# Reading a minibinder interface on the acetolactate synthase small subunit

The starting design is a 90-residue minibinder that lays a strand along the edge of a sheet in its target, the acetolactate synthase small subunit, and rests a helix on the neighbouring surface. All structures and binding changes here are computational predictions, not observations.

Target sequence: MRHIISVLLENESGALSRVAGLFSARSFNIESLSVAPSEDMSASRMTIVTSGSDAVIVQIVKQLDKLIDVIEVSEITSDEHVEREIAFVKIEDKSINKKMMADFSKNEFLKIHKTKNNEIIIECVDSPKKINEFLKSVKKIAVKIVRSGSVGINSN

Starting binder: GKSTIKMTISLVRYRDKDTGEEEFVLNVNITNEERDQHVHISVWSYDLASVEAGLELALAQLRQMKAEAGDDVEVEVEINVREVEVESDQ

Modelled complex:
Amino acid sequence: MRHIISVLLENESGALSRVAGLFSARSFNIESLSVAPSEDMSASRMTIVTSGSDAVIVQIVKQLDKLIDVIEVSEITSDEHVEREIAFVKIEDKSINKKMMADFSKNEFLKIHKTKNNEIIIECVDSPKKINEFLKSVKKIAVKIVRSGSVGINSN
Amino acid sequence: GKSTIKMTISLVRYRDKDTGEEEFVLNVNITNEERDQHVHISVWSYDLASVEAGLELALAQLRQMKAEAGDDVEVEVEINVREVEVESDQ
């Protein structure tokens, strides 16, 4: 079962290392982890996407909350929230026919970046489910794929 | 069949030429297409300790994926490191 955990961390040396140690000791799967400075330059916001049982996630949230560097932890999976990921797909021009290009151009969640190397880069900003669907559809012609992992924020 | 794990590591260091202040952006992607597994780790931080922690997490995930894939697994790694000097405008 997929879970989204939002963590607000102090920007202290070793804060992420303590979180990393917790995750490594439990050997649970991380689908993505994204961390960047928050609106307060003394703190960073981390979005963790993981899979596991509800019991395991409750335990992880409790242990995260006990860390001295953690200001706030919430599991936002079932709350009203906004979640987005960005992906870039590089594709050679020769692999794209006119119909595919038209389909890409019609999709409002895709942006096309043409390069001078006979390649295009398709930018996709959407939910992870929609990104996974798109990546699957272009998997055979993709030269390179880069994903950011999710960021999420509850609506409250 | 043989399983292939692909790992891409991208690290960019931005350095302000005038102040010496640094920012780091780490992106790690680890995939095993045969098992439909993917891991994404993204760290934007002002210190290198956070980059080190991100890499430690990535290695832990790689070890776990290798163990789940079994004895016949191949790992391909691509590493891209860039340094960018910027001038302070403000």

Binder His40, Ser42 and Trp44, on the third strand, pair backbone to backbone with target Glu31, Leu33 and Val35. On the binder helix, Ala53 and Leu57 cover a largely nonpolar patch around target Leu16, Ala20 and Ile30. Farther out, binder Glu33 and Glu78 form salt bridges with target Lys139 and Lys144, respectively.

Each mutant is built on and compared with the reference, meaning the best design so far. All substitutions are in the binder.

## The helix face and the paired strand

The first mutant is Ser42Asp/Leu57Phe. Binder Ser42 lies against target Ser34, and Leu57 against target Ala20 and Ile30. This variant is predicted to bind worse. Asp42 keeps the strand pairing and Phe57 adds target Val19, Phe23 and Leu33, but binder Val43 loses target Val35. The ring may wedge the surfaces apart, or the new charge may be costly to shield from water.

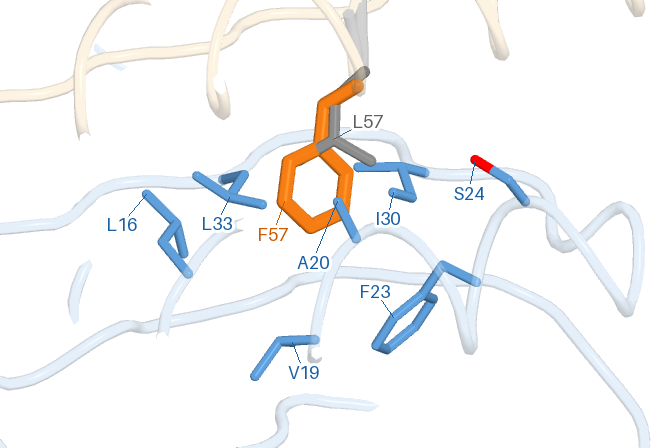
Leu57Phe, with the old side chain gray, the new one orange, and target residues including Val19, Ala20, Phe23 and Ile30 blue. Here and below, any dashes link polar atoms that lie close in one sampled model; a bond that most other predictions lack is treated as absent in the text.

Ala53Arg/Leu57Phe/Glu78Gln changes the same leucine, the alanine against target Leu16 and Ser17, and the partner of target Lys144. Predicted target engagement is sharply reduced relative to the reference. The binder cannot be placed reliably, so there are no contacts to interpret. Crowding from larger side chains on the helix is one plausible cause.

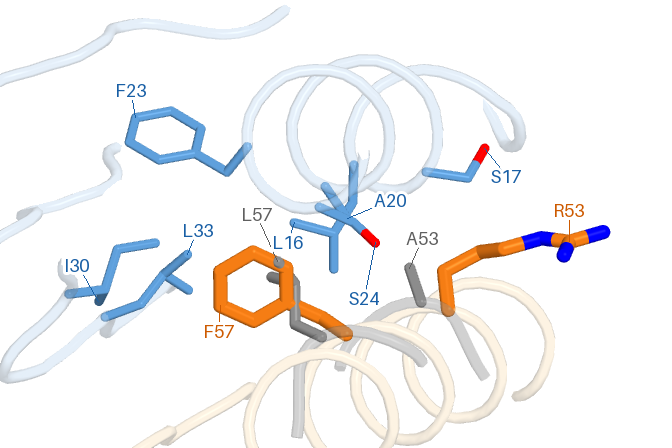
Leu57Phe and Ala53Arg beside target Leu16, Ser17, Ala20 and Ile30.

In Trp44His/Gln64Leu, the outgoing tryptophan rests on target Ala36 and Pro37, while the glutamine only grazes target Ser27, Phe28 and Asn29. Bearing these substitutions, the binder is expected to bind more strongly, and it becomes the reference. His44 keeps the tryptophan's contacts with a smaller ring, and Leu64 settles against target Ser27. Either could improve the fit.

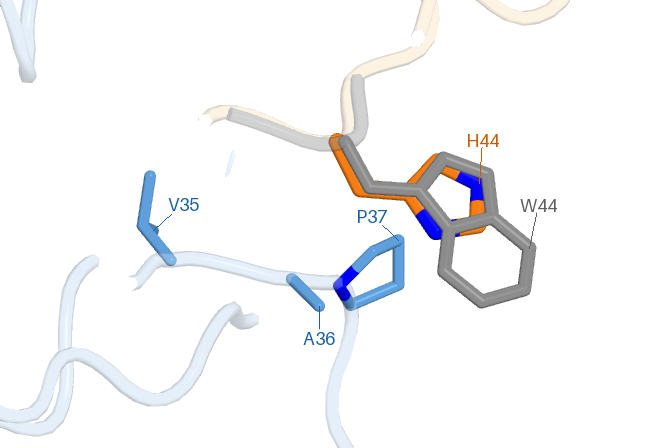
Trp44His with target Val35, Ala36 and Pro37.

Leu57Tyr/Gln61Trp/Leu64Met reworks the helix. Leu57 contacts target Ala20, Ile30 and Leu33, Gln61 hydrogen-bonds to the backbone of target Phe28 and Ile30, and Leu64 meets target Ser27. The calculations indicate that this combination strongly disfavors complex formation. No dependable bound arrangement emerges. I suspect the rings are hard to accommodate, and tryptophan cannot both donate and accept hydrogen bonds as an amide does.

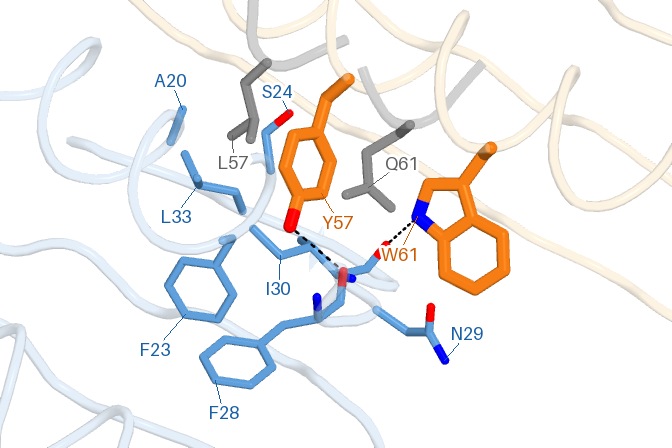
Leu57Tyr and Gln61Trp near target Ala20, Phe23, Phe28 and Ile30.

Tyr46Val/Ala53Val/Ala60Val replaces a loop tyrosine lying on target Pro37 and Met41, the alanine at target Leu16 and Ser17, and another just within reach of target Ser24. My read of the prediction is a loss in affinity. Val53 keeps its partners and Val60 engages target Ser24, but Val46 has no lasting contact. Binder Val43 also loses target Leu16, and His44 loses target Pro37, suggesting that this end of the interface loosens.

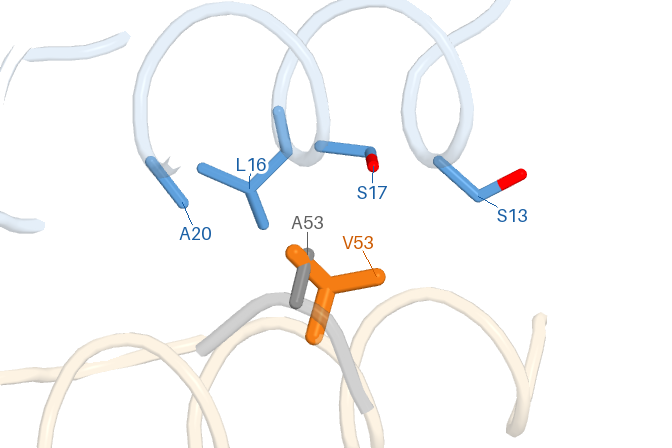
Ala53Val among target Ser13, Leu16, Ser17 and Ala20.

Tyr46Glu/Ala53Phe/Leu64Thr revisits that tyrosine and Ala53, along with the leucine on target Ser27. The variant binds far worse in the model. With no trustworthy placement, I can only guess that it puts too much bulk where a methyl group sat while removing a useful ring from the loop.

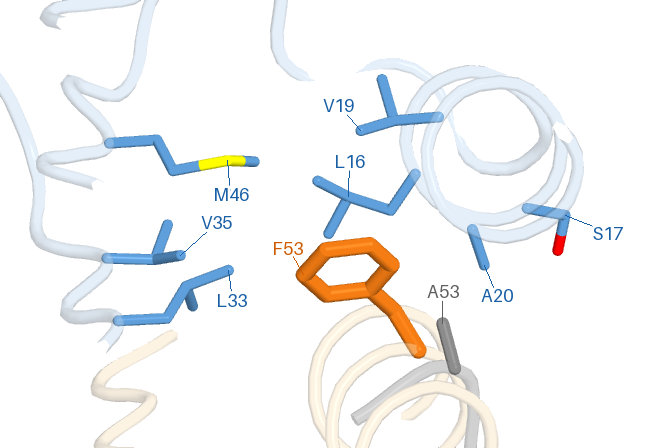
Ala53Phe near target Leu16, Val19, Leu33 and Val35.

His44Arg/Ser50Thr/Glu78Leu alters the histidine on target Ala36 and Pro37, a serine that brushes target Leu16, and the glutamate paired with target Lys144. The computed effect is reduced engagement. Thr50 reaches target Glu12 and Ser13, hydrogen-bonding to the latter's backbone, but Arg44 gives up target Pro37 and the salt bridge disappears. Those losses may outweigh the gains.

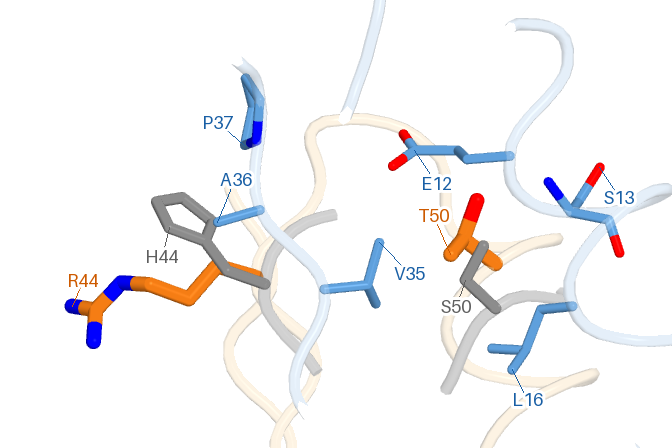
His44Arg and Ser50Thr with target Glu12, Ser13, Ala36 and Pro37.

His44Arg/Gln61Phe swaps that histidine again, together with the glutamine bonded to the backbone of target Phe28 and Ile30. With this pair, the binder is predicted to bind much less strongly. Arg44 retains only its backbone pairing, and binder Leu57 loses target Ile30. Phe61 touches target Phe23 and Ile30, but its ring cannot replace the hydrogen bonds, which may leave backbone groups unsatisfied.

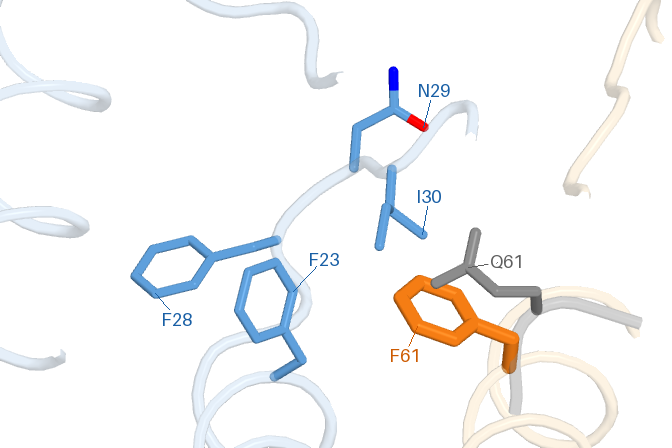
Gln61Phe beside target Phe23, Phe28, Asn29 and Ile30.

## The sheet near target Arg147

His40Ile changes a strand residue whose side chain lies against target Ser32, Arg147, Ser148 and Gly149. By calculation, it favors complex formation, and this mutant becomes the reference. Ile40 keeps the same partners, while binder Asn27 and Ser42 gain hydrogen bonds to the backbone of target Arg147 and Ser148, respectively. Beta-branched residues suit strands, so isoleucine may steady the sheet and let its neighbours sit closer.

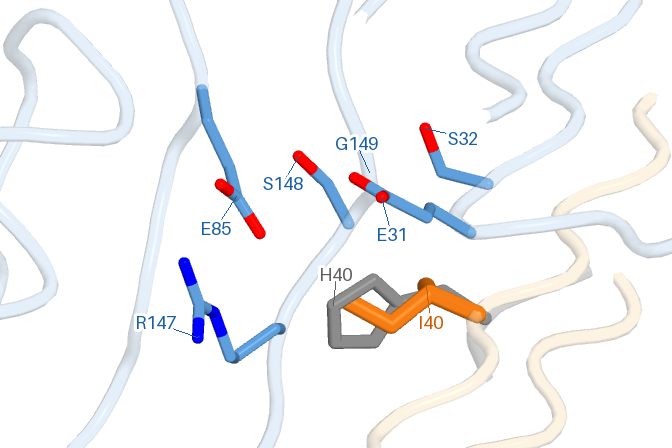
His40Ile with target Ser32, Arg147, Ser148 and Gly149.

In Asn29Phe/His38Phe/Gln61Leu, the original Asn29 bonds to the backbone of target Arg147, His38 skims target Ile30, Glu31 and Arg147, and Gln61 holds the target loop at Phe28 and Ile30. I read the model as showing a large loss in affinity. Phe29 and Leu61 stay in contact but lack the hydrogen bonds, Phe38 remains marginal, and the new bonds from binder Asn27 and Ser42 vanish. Nonpolar contact seems a poor trade for bonding to exposed backbone.

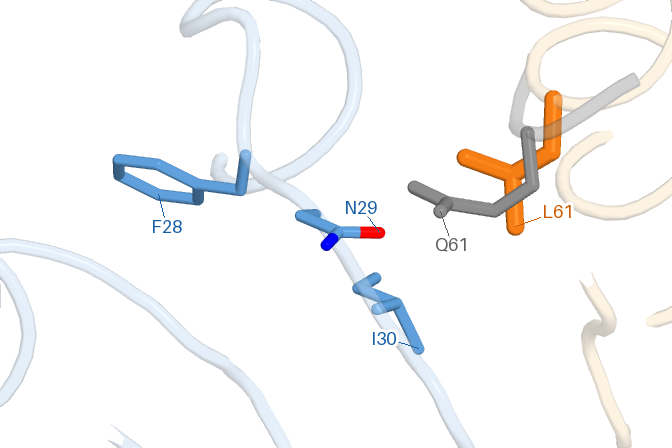
Gln61Leu next to target Phe28, Asn29 and Ile30.

Asn29Gln lengthens the amide side chain at target Arg147 by a methylene. The variant is predicted to bind about equally, so the reference stays. Gln29 bonds to the backbone of target Ile145 as well as Arg147, and its packing shifts to target Val146. The cost of ordering a more flexible side chain may cancel the added bonding.

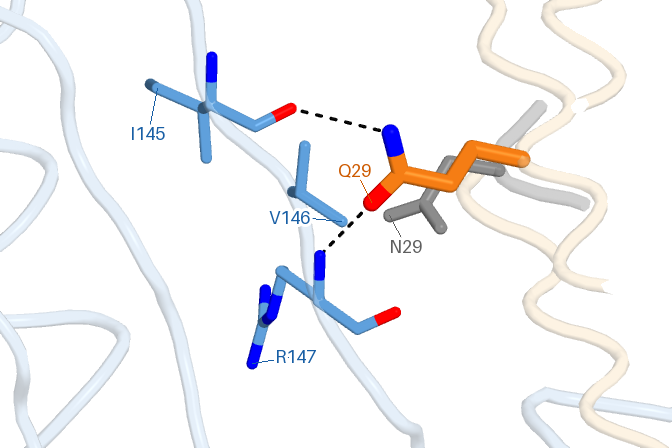
Asn29Gln alongside target Ile145, Val146 and Arg147.

## The nonpolar patch around target Leu16 and Ile30

Val39Ala/Leu57Val trims a valine on target Ile30 and the leucine on target Ala20, Ile30 and Leu33. Modelled engagement is comparable to the reference, and neither substitution is kept. Ala39 hardly reaches the target, and Val57 now meets target Leu16 and Ala20. Binder Gln61 trades its bond to target Phe28 for one to target Asn29, so small rearrangements may make up for the lost bulk.

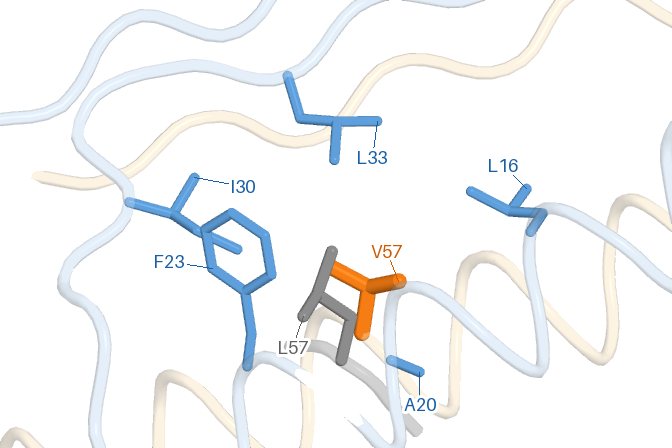
Leu57Val among target Leu16, Ala20, Ile30 and Leu33.

Val43Thr puts a hydroxyl in place of a methyl against target Leu16 and Val35. With this substitution, the binder's expected binding strength is essentially unchanged, and valine stays. Thr43 keeps those contacts, probably because its shape is so similar, although binder Leu57 slips off target Ile30.

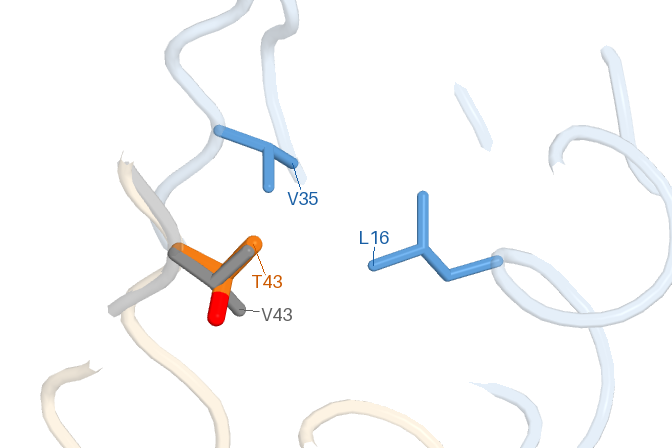
Val43Thr with target Leu16 and Val35.

Tyr46Glu/Leu57Phe/Gln61His changes the tyrosine on target Pro37 and Met41, the leucine in the nonpolar patch, and the glutamine on the target loop. The calculations say this set disfavors complex formation. Glu46 makes no stable contact, and His61 bonds to target Ile30 but not Phe28. Phe57 again adds target Val19 and Phe23, which apparently either fails to compensate or contributes strain of its own.

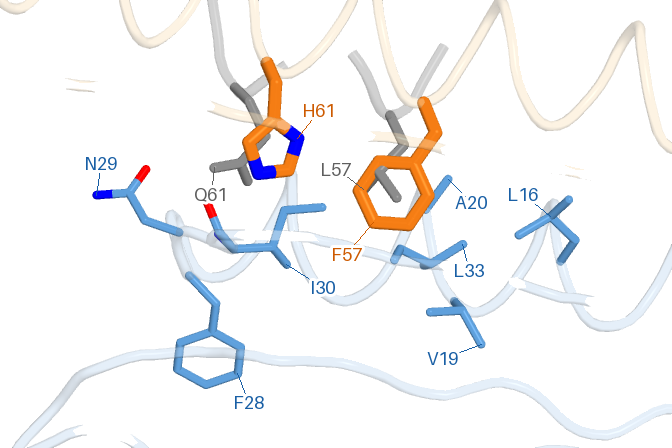
Leu57Phe and Gln61His near target Val19, Ala20, Phe28 and Ile30.

## Polar positions around the interface

Asn29Gln/His38Tyr/Ser50Asp replaces the asparagine at target Arg147, the histidine loosely adjoining target Ile30, Glu31 and Arg147, and the serine skirting target Ser13 and Leu16. My read is a predicted gain in affinity, making this the reference. Gln29 bonds as it did alone, Tyr38 hydrogen-bonds to target Asn132 and lies against target Arg147, and Asp50 contacts target Leu16. Binder Asp36 gains a salt bridge to target Lys136, while Glu78 loses its own. Since Asn29Gln alone is neutral, the gain probably needs at least one of the other substitutions. Tyr38 is an appealing candidate, but it is never tested separately.

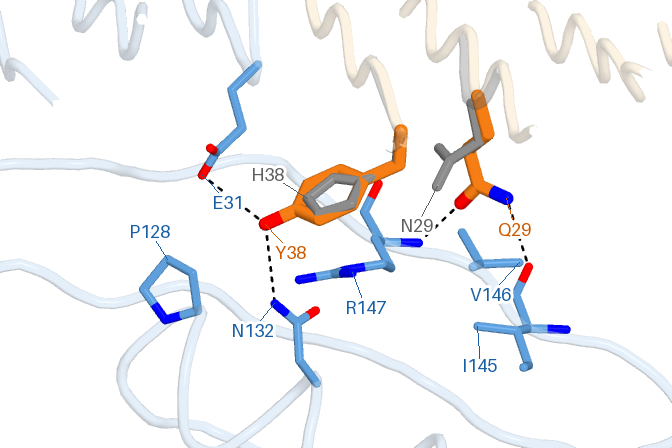
His38Tyr and Asn29Gln with target Asn132, Ile145, Val146 and Arg147.

Ser42Trp replaces the strand serine that touches target Ser34 and bonds to the backbone of target Ser148. Computed engagement is about level with the reference, which keeps its serine. Trp42 preserves the strand pairing and leans on target Ser148 instead of bonding to it, seemingly an even exchange.

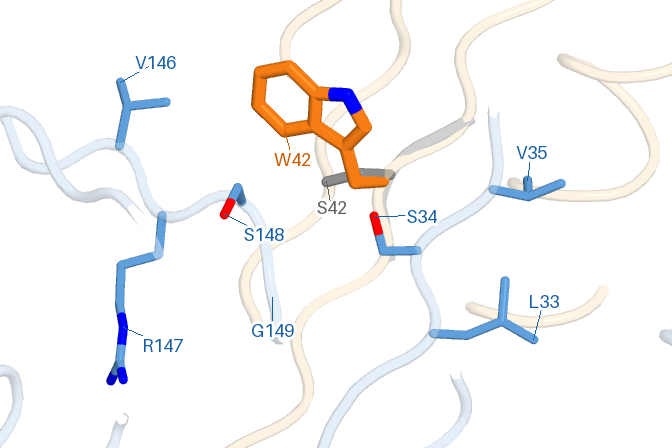
Ser42Trp beside target Leu33, Ser34, Val35 and Ser148.

Glu33Met/Gln61Ala removes the charge paired with target Lys139 and the amide bonded to target Phe28 and Ile30. Carrying both substitutions, the binder is predicted to bind less strongly. Met33 still touches the lysine but cannot form a salt bridge, and Ala61 falls out of regular contact. Either missing polar interaction could be responsible.

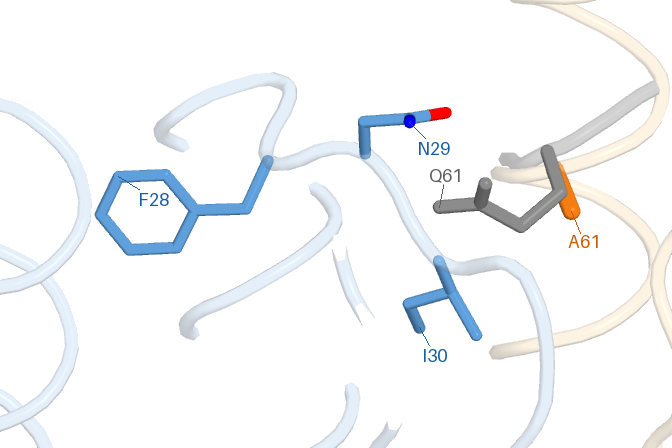
Gln61Ala with target Phe28, Asn29 and Ile30.

## What the target wants from a binder

The best design carries Asn29Gln/His38Tyr/His40Ile/Trp44His/Ser50Asp/Gln64Leu. It is predicted to bind far better than the starting design, and its interface is modelled with confidence.

Final binder: GKSTIKMTISLVRYRDKDTGEEEFVLNVQITNEERDQYVIISVHSYDLADVEAGLELALAQLRLMKAEAGDDVEVEVEINVREVEVESDQ

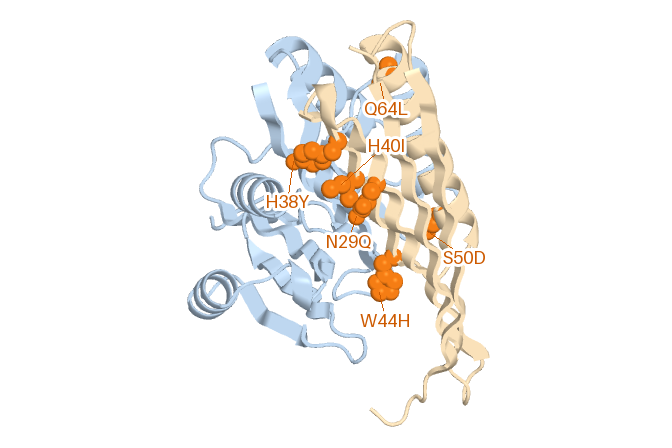
The whole final complex, with the target pale blue, the binder pale orange, and side chains that differ from the start as orange spheres.

The predictions favor a binder strand paired with target Glu31, Leu33 and Val35 through positions 40, 42 and 44. Isoleucine at 40 is the only improvement traced to a single substitution. Position 42 accepts serine or tryptophan, and 43 accepts valine or threonine. Rings at binder 44 and 46 appear to suit target Pro37.

They also favor polar side chains that meet exposed target backbone, notably binder Gln61 at target Phe28 and Ile30, and amides at binder 27 and 29 near target Arg147. Every mutant replacing Gln61 fares worse, though each carries other changes too. At the rim, the best design has Tyr38 on target Asn132 and acidic residues facing target Lys136 and Lys139.

On the binder helix, the model prefers modest nonpolar side chains, with alanine at 53 and leucine or valine at 57. Judging from combined substitutions, the things to avoid are bulk at 53, aromatics at 57, arginine at 44, and giving up Tyr46 or Gln61, even when a replacement touches more of the target.